The target is a DUF3303 domain-containing protein from Saprospirales, and the sequence used here may be just one domain of it.

Target sequence: MPTYLIIEHFRAGKVRELYRRFDERGRMLPPGLHYLDSWINESVTTCYQLMESDSREALEEWMDHWKDLVDFEVVPVISSARAREKALGGAAKK

The binder is an 88-residue minibinder, which starts as: GIEALLRKGRLTEEDLAEIRRYLRRESRRVAREPLSPEVLREQVRIWRRAAEVLRRYAPEEPSLVAEAETLADQGYAAMRRAERALEQ

This is the structural model for those sequences.
């Protein structure tokens, strides 16, 4: 299942509204989009959220719920182990 | 149990209170117990169903919907952590 690092830049002055919506509605994840973890910078302006999905449509639908509050960057990612395997041609042992 | 409640189609105030108690108990359980990926997968299915049912039949309780969704997210993340640990 593809994994994405979603970088969420909170739009200026919108962070209170973002947390209010979250408290009222949750993440509003459509079927097939899954939350794995997230981290927020200390000034609470940016969230780094790890998600997985087989559906780019689900990811786009989810972002539409939040585009009024957040500017998004979508970065496809793989695990460190998979990156090592890919870089070494799949022949790497332990 | 909880799945029978979620199939009712109309939820009384007492049903909502029971669902709230269930969600709070499950949230503590997920935080305290090492649950297998198989158990978590089944529980996440139920908790996502709870969010669906609450959204449809109890729209006046949006914080309860959010509690169910948060629990499902927590369960899915825990399931995936446990699965990745087994791959090592």
């Amino acid at each position: 299942m593809p994994t994405y690092l979603i970088i969420e830049h909170f739009r200026a002055g919108k962070v209170r509204e973002l947390y209010r919506r979250f408290d009222e509605r949750g993440r509003m994840l459509p079927p097939g989009l899954h939350y794995l973890d997230s981290w927020i910078n200390e000034s609470v302006t940016t969230c780094y959220q790890l998600m997985e999905s087989d559906s780019r449509e689900a990811l786009e639908e989810w972002m539409d719920h939040w585009k009024d509050l957040v500017d998004f960057e979508v970065v496809p990612v793989i695990s460190s182990a998979r990156a090592r395997e890919k870089a070494l041609g799949g022949a790497a042992k332990k | 149990g909880i799945e029978a409640l979620l199939r009712k189609g109309r939820l009384t105030e007492e049903d909502l209170a029971e669902i709230r108690r269930y969600l709070r108990r499950e949230s503590r359980r997920v935080a305290r117990e090492p649950l297998s990926p198989e158990v978590l997968r089944e529980q996440v299915r139920i908790w996502r169903r709870a969010a669906e049912v609450l959204r449809r039949y109890a729209p006046e309780e949006p914080s309860l919907v959010a509690e169910a969704e948060t629990l499902a997210d927590q369960g899915y993340a825990a399931m995936r952590r446990a699965e990745r640990a087994l791959e090592q």

The site spans a helical stretch of the target (F22 to R25), the loop that follows (G26 to L29), and strand residues H34, Y35, L36 and E52. The binder meets it mainly with helix 4, while R48 reaches in from helix 3. All structures and binding outcomes here come from computation, and none has been measured. Each design edits the best one so far, called the working design.

## Design 1: along helix 4

Is the predicted effect of A66→K + E69→L + D73→F + R80→N on affinity positive, negative, or null?

Result: Strongly negative. The variant has no reliable placement on the target. It gives up the side chains that form salt bridges with target R27 (binder D73) and E52 (binder R80), and a hydrogen bond to the target's M28 backbone (binder E69). Any of the four edits could contribute.

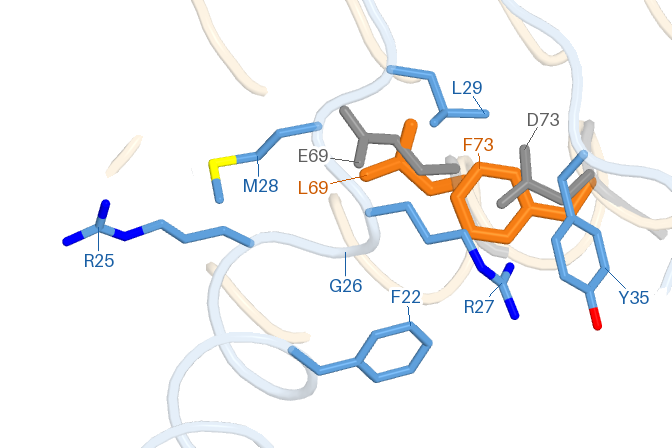
D73→F and E69→L, overlaid on the earlier pose near target R27, M28 and Y35, with old side chains gray, new ones orange and target residues blue. Here and below, any dashes link polar atoms that lie close in one sampled model; only those that persist from model to model count as bonds in the text.

## Design 2: leucine at 76

Is the Y76→L variant predicted to be a stronger binder?

Result: No, far weaker. Binder Y76 lies against target H34, L36 and E52 and hydrogen-bonds to E52. Leucine stays hydrophobic but has neither ring nor hydroxyl, and the pose becomes uncertain.

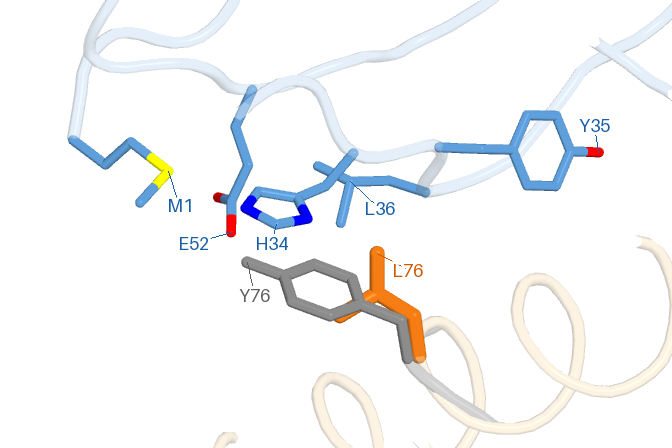
Y76→L, overlaid on the earlier pose beside target H34, L36 and E52.

## Design 3: threonine at 76

What would you expect if Y76→T were applied to the binder?

Result: Expect much weaker binding, with no dependable pose. Threonine has a hydroxyl, but is probably too short to reach target E52 or cover L36 as tyrosine does.

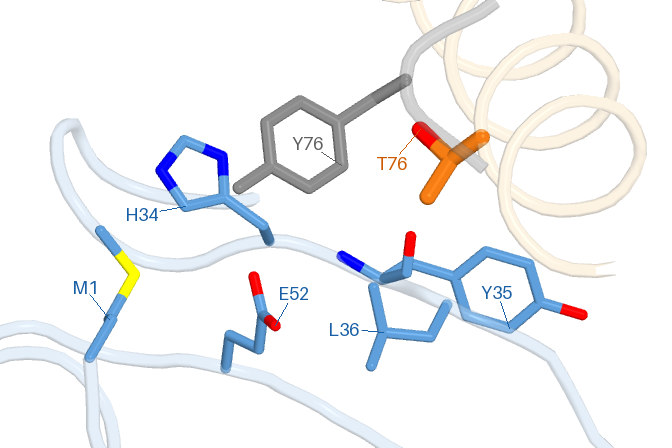
Y76→T with target H34, L36 and E52.

## Design 4: loop and helix 4

Do P62→W + E69→A + Y76→K + A77→L raise predicted affinity, lower it, or leave it alone?

Result: They lower it sharply, and the variant cannot be placed reliably. Bulk arrives where binder P62 grazes target E24 and A77 meets L36, while the hydrogen-bonding side chains of E69 and Y76 go. Losing tyrosine may be enough, though the edits are not separated.

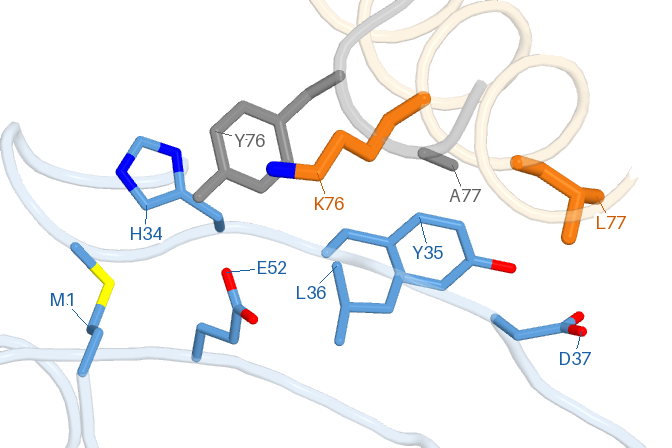
Y76→K and A77→L near target H34, L36 and E52.

## Design 5: asparagine at 48

Does R48→N make a stronger binder in the model?

Result: No, a far weaker one, with its position in doubt. Binder R48 hydrogen-bonds to target H34 from helix 3. Asparagine can also donate hydrogen bonds, but likely cannot span that distance.

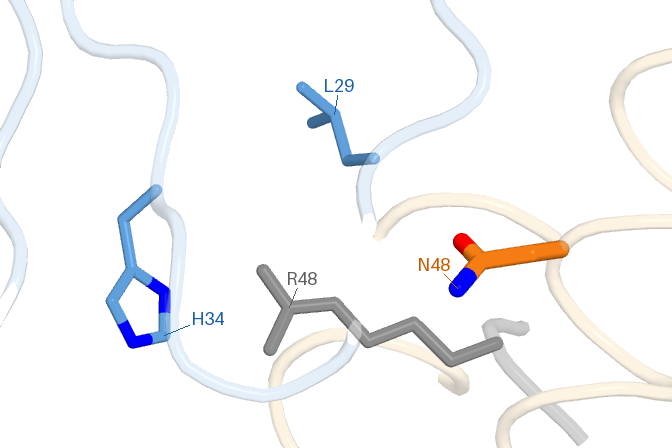
R48→N with target L29 and H34.

## Design 6: positions 66, 73, 76 and 80

What would you expect from A66→K + D73→W + Y76→E + R80→V?

Result: Expect much weaker binding. No trustworthy pose emerges. Both salt-bridging side chains and the tyrosine go together, and the new glutamate could repel target E52, so there are several plausible causes.

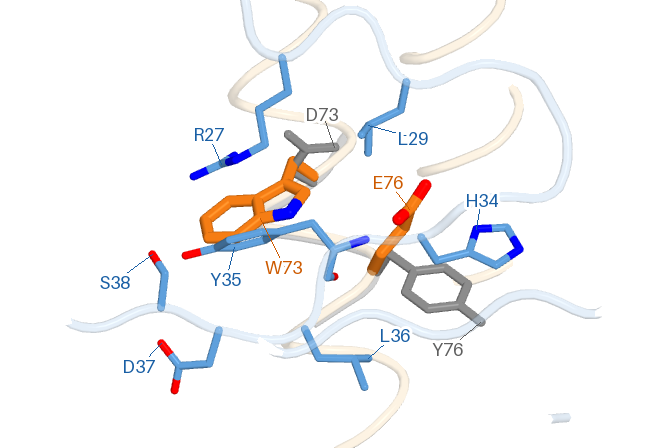
Y76→E and D73→W, overlaid on the earlier pose near target R27, Y35 and L36.

## Design 7: glutamine at 76

Is the computed effect of Y76→Q on affinity positive, negative, or null?

Result: Strongly negative, again without a settled pose. Glutamine could in principle hydrogen-bond to target E52, but its flexible chain is presumably a poor substitute for a broad ring against H34 and L36.

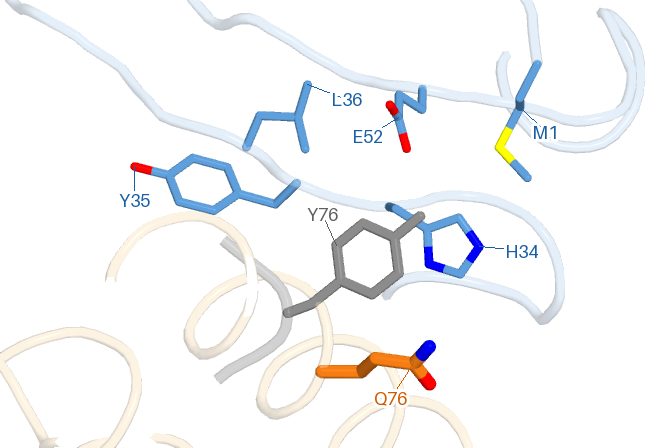
Y76→Q beside target H34, L36 and E52.

## Design 8: aspartate at 70

Is the T70→D variant predicted to bind more tightly?

Result: No, it binds about as well, and the edit is not kept. Binder T70 only brushes target F22. Aspartate forms a salt bridge with target R27, and binder D73 also settles against that arginine. The cost of stripping water from another charge may cancel the gain.

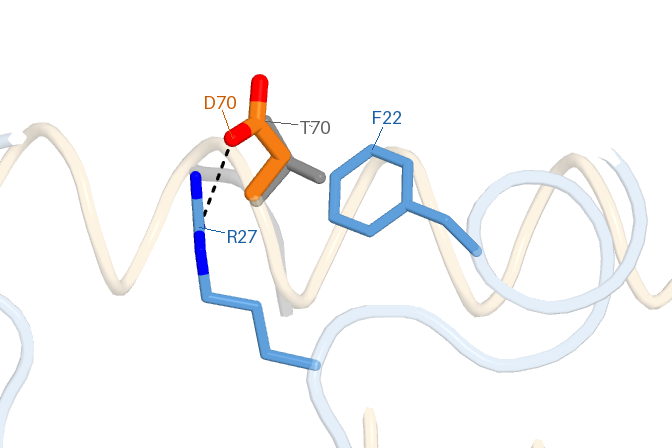
T70→D with target F22 and R27.

## Design 9: positions 62, 66, 69 and 73

What would you expect from P62→R + A66→Y + E69→F + D73→Q?

Result: Expect weaker binding, and an uncertain pose. Aromatic rings replace binder A66, which nestles against target E24 and R25, and E69, which bonds to the M28 backbone. Neutral glutamine cannot keep the salt bridge to R27. Crowding or lost charge pairing could each matter.

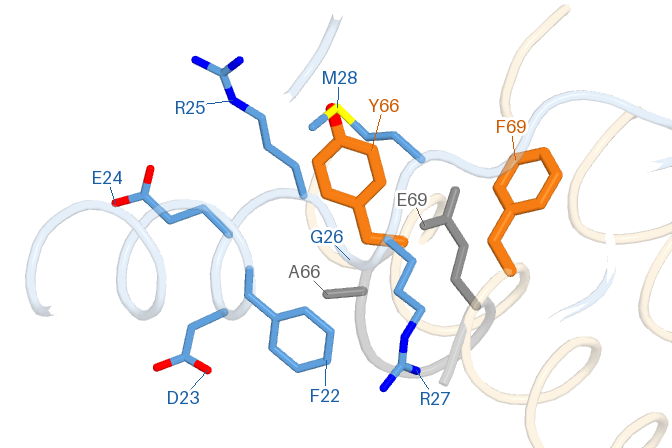
A66→Y and E69→F near target E24, R25 and M28.

## Design 10: leucine at 70

Is the predicted effect of T70→L on affinity positive, negative, or null?

Result: Positive, and this becomes the working design. Where threonine just skims target F22, leucine rests against F22, G26 and R27. An aromatic ring, a glycine and the carbon stem of an arginine offer nonpolar surface, which leucine probably buries well.

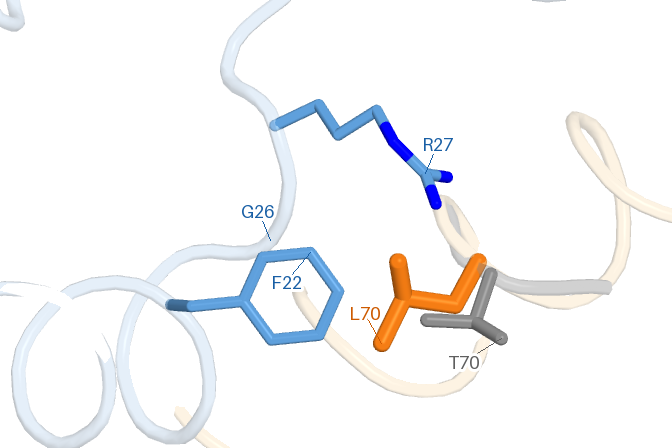
T70→L with target F22, G26 and R27.

## Design 11: serine at 69

Is the E69→S variant a stronger binder in the model?

Result: Yes, stronger, and the edit is carried forward. In the working design, binder E69 no longer holds its hydrogen bond and only skims target R25 through M28. Serine lightly touches R25 and G26, and binder A66 regains contact with target E24. Trimming an underused side chain may let the helix seat better.

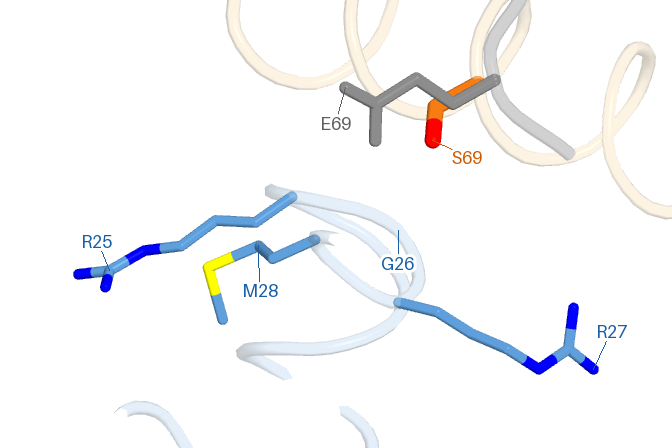
E69→S beside target R25, G26, R27 and M28.

## Design 12: aspartate at 66

What would you expect if A66→D were applied?

Result: Expect much weaker binding. Alanine fits against target E24 and R25. Aspartate instead hydrogen-bonds to the G26 backbone, and binder L70 loses its hold on G26 and R27. A larger, negative side chain near acidic E24 may shift the helix, costing more than the new bond returns.

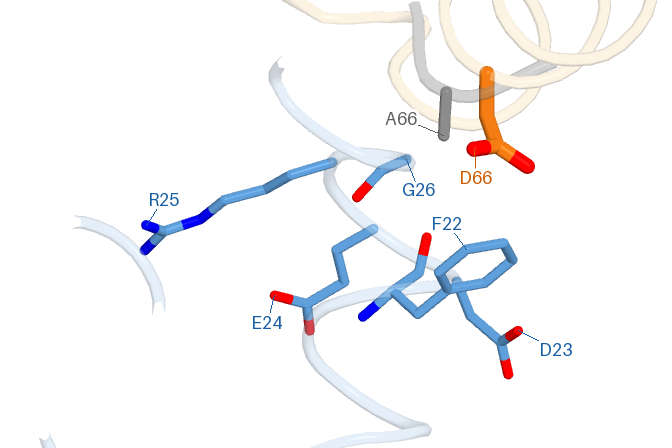
A66→D with target E24, R25 and G26.

## Design 13: arginine at 70

Is the modelled effect of L70→R on affinity positive, negative, or null?

Result: Strongly negative. Arginine keeps leucine's contact with target F22 but loses G26 and R27. Repulsion from the positive R27 is a likely reason, consistent with aspartate being tolerated here.

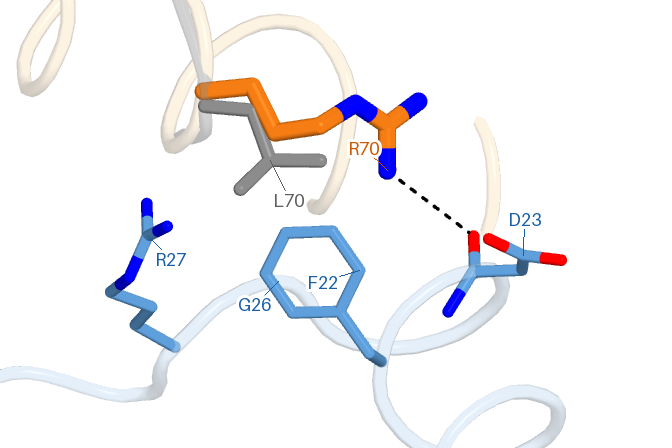
L70→R with target F22, G26 and R27.

## Design 14: positions 56, 61, 65 and 67

Is the R56→A + E61→A + V65→K + E67→G variant predicted to be a stronger binder?

Result: Yes, and all four edits join the working design. These positions, in helix 3, the following loop and helix 4, make no lasting contact with the target before or after. The contacts do not explain the gain, and no single edit can be credited.

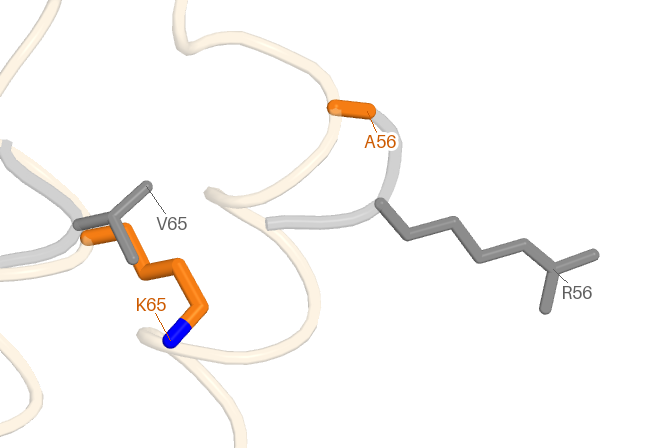
R56→A and V65→K, with no target residue close enough to draw.

## Design 15: positions 28, 59, 61 and 70

What would you expect from R28→D + P59→A + A61→G + L70→E in the binder?

Result: Expect much weaker binding. The first three positions have no stable target contact in either form. Glutamate at 70 trades leucine's fit against target F22, G26 and R27 for a salt bridge to R27, and binder R48 loses its bond to H34. That trade is a plausible cause, but the other edits may contribute.

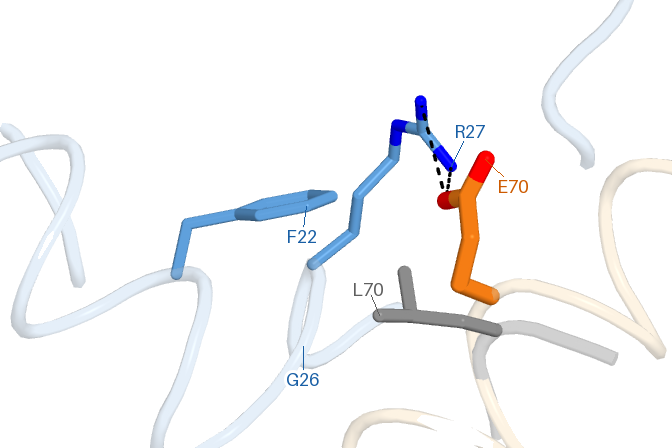
L70→E with target F22, G26 and R27.

## Design 16: tryptophan at 73

Is the predicted effect of D73→W on affinity positive, negative, or null?

Result: Strongly negative, with no credible pose. Binder D73 pairs with target R27 and sits against Y35. Tryptophan removes the charge and adds considerable bulk, and either change could disrupt the fit.

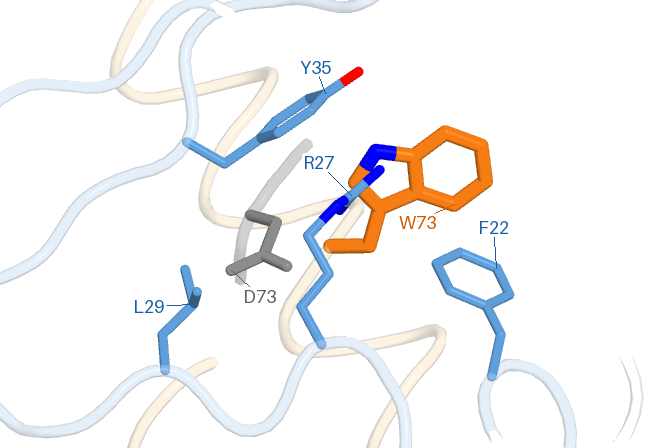
D73→W, overlaid on the earlier pose near target R27 and Y35.

## Design 17: positions 69, 70, 76 and 77

Does S69→T + L70→R + Y76→F + A77→R make a stronger binder in the model?

Result: No, a far weaker one that cannot be reliably positioned. Phenylalanine lacks the hydroxyl that bonds to target E52, and arginine at 77 could crowd L36. But L70→R is already costly alone, so we cannot tell whether phenylalanine would suffice at 76.

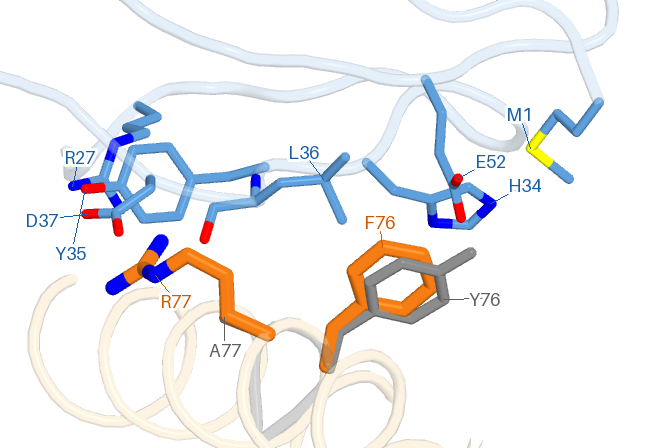
Y76→F and A77→R, overlaid on the earlier pose near target H34, L36 and E52.

## Design 18: asparagine at 76

What would you expect if Y76→N were applied?

Result: Expect much weaker binding, with the pose unresolved. Like leucine, threonine and glutamine, asparagine seems unable to match tyrosine's coverage of target H34 and L36 together with its bond to E52.

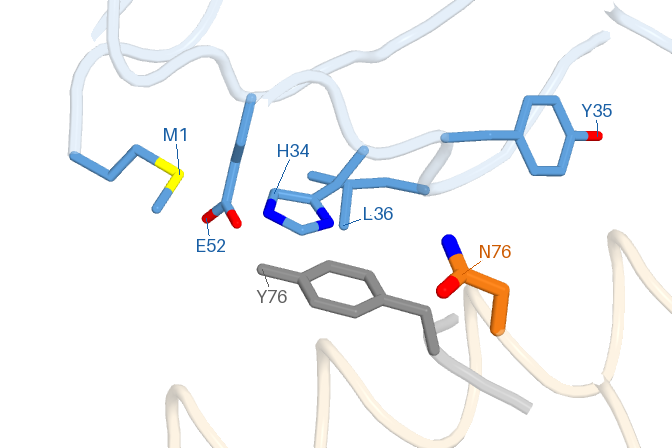
Y76→N with target H34, L36 and E52.

## What the target wants

The best design overall is design 14, carrying R56→A + E61→A + V65→K + E67→G + E69→S + T70→L. It is predicted to bind far better than the start, with a confidently modelled interface.

Final sequence: GIEALLRKGRLTEEDLAEIRRYLRRESRRVAREPLSPEVLREQVRIWRRAAEVLRAYAPEAPSLKAGASLLADQGYAAMRRAERALEQ

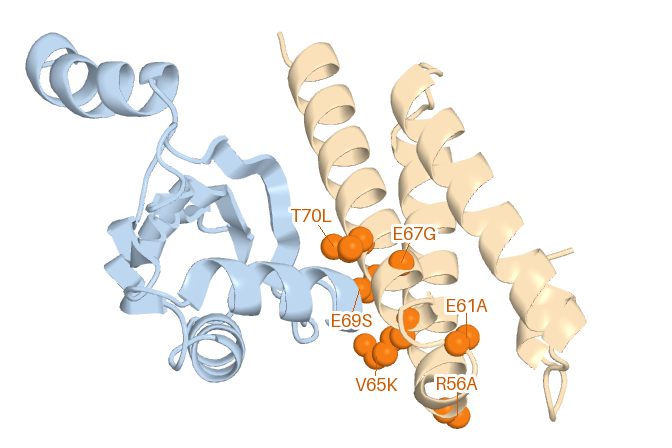
The whole final complex, target pale blue and binder pale orange, with side chains that differ from the start as orange spheres.

At the target's strands, the predictions favor tyrosine at binder position 76, covering H34 and L36 and bonding to E52, and a long arginine at 48 to reach H34. Binder A77 and R80 also meet L36, and R80 pairs with E52, though neither is edited alone.

At the target's helix and loop, they favor aspartate at 73 to pair with R27, hydrophobic leucine at 70 against F22, G26 and R27, and small side chains at 66 and 69.

They argue against nonaromatic replacements for Y76, asparagine at 48, aspartate at 66, arginine at 70 and tryptophan at 73. They also caution against counting on a new polar bond: here, those gained at 66 and 70 bring no predicted improvement, while close nonpolar contact at 70 does.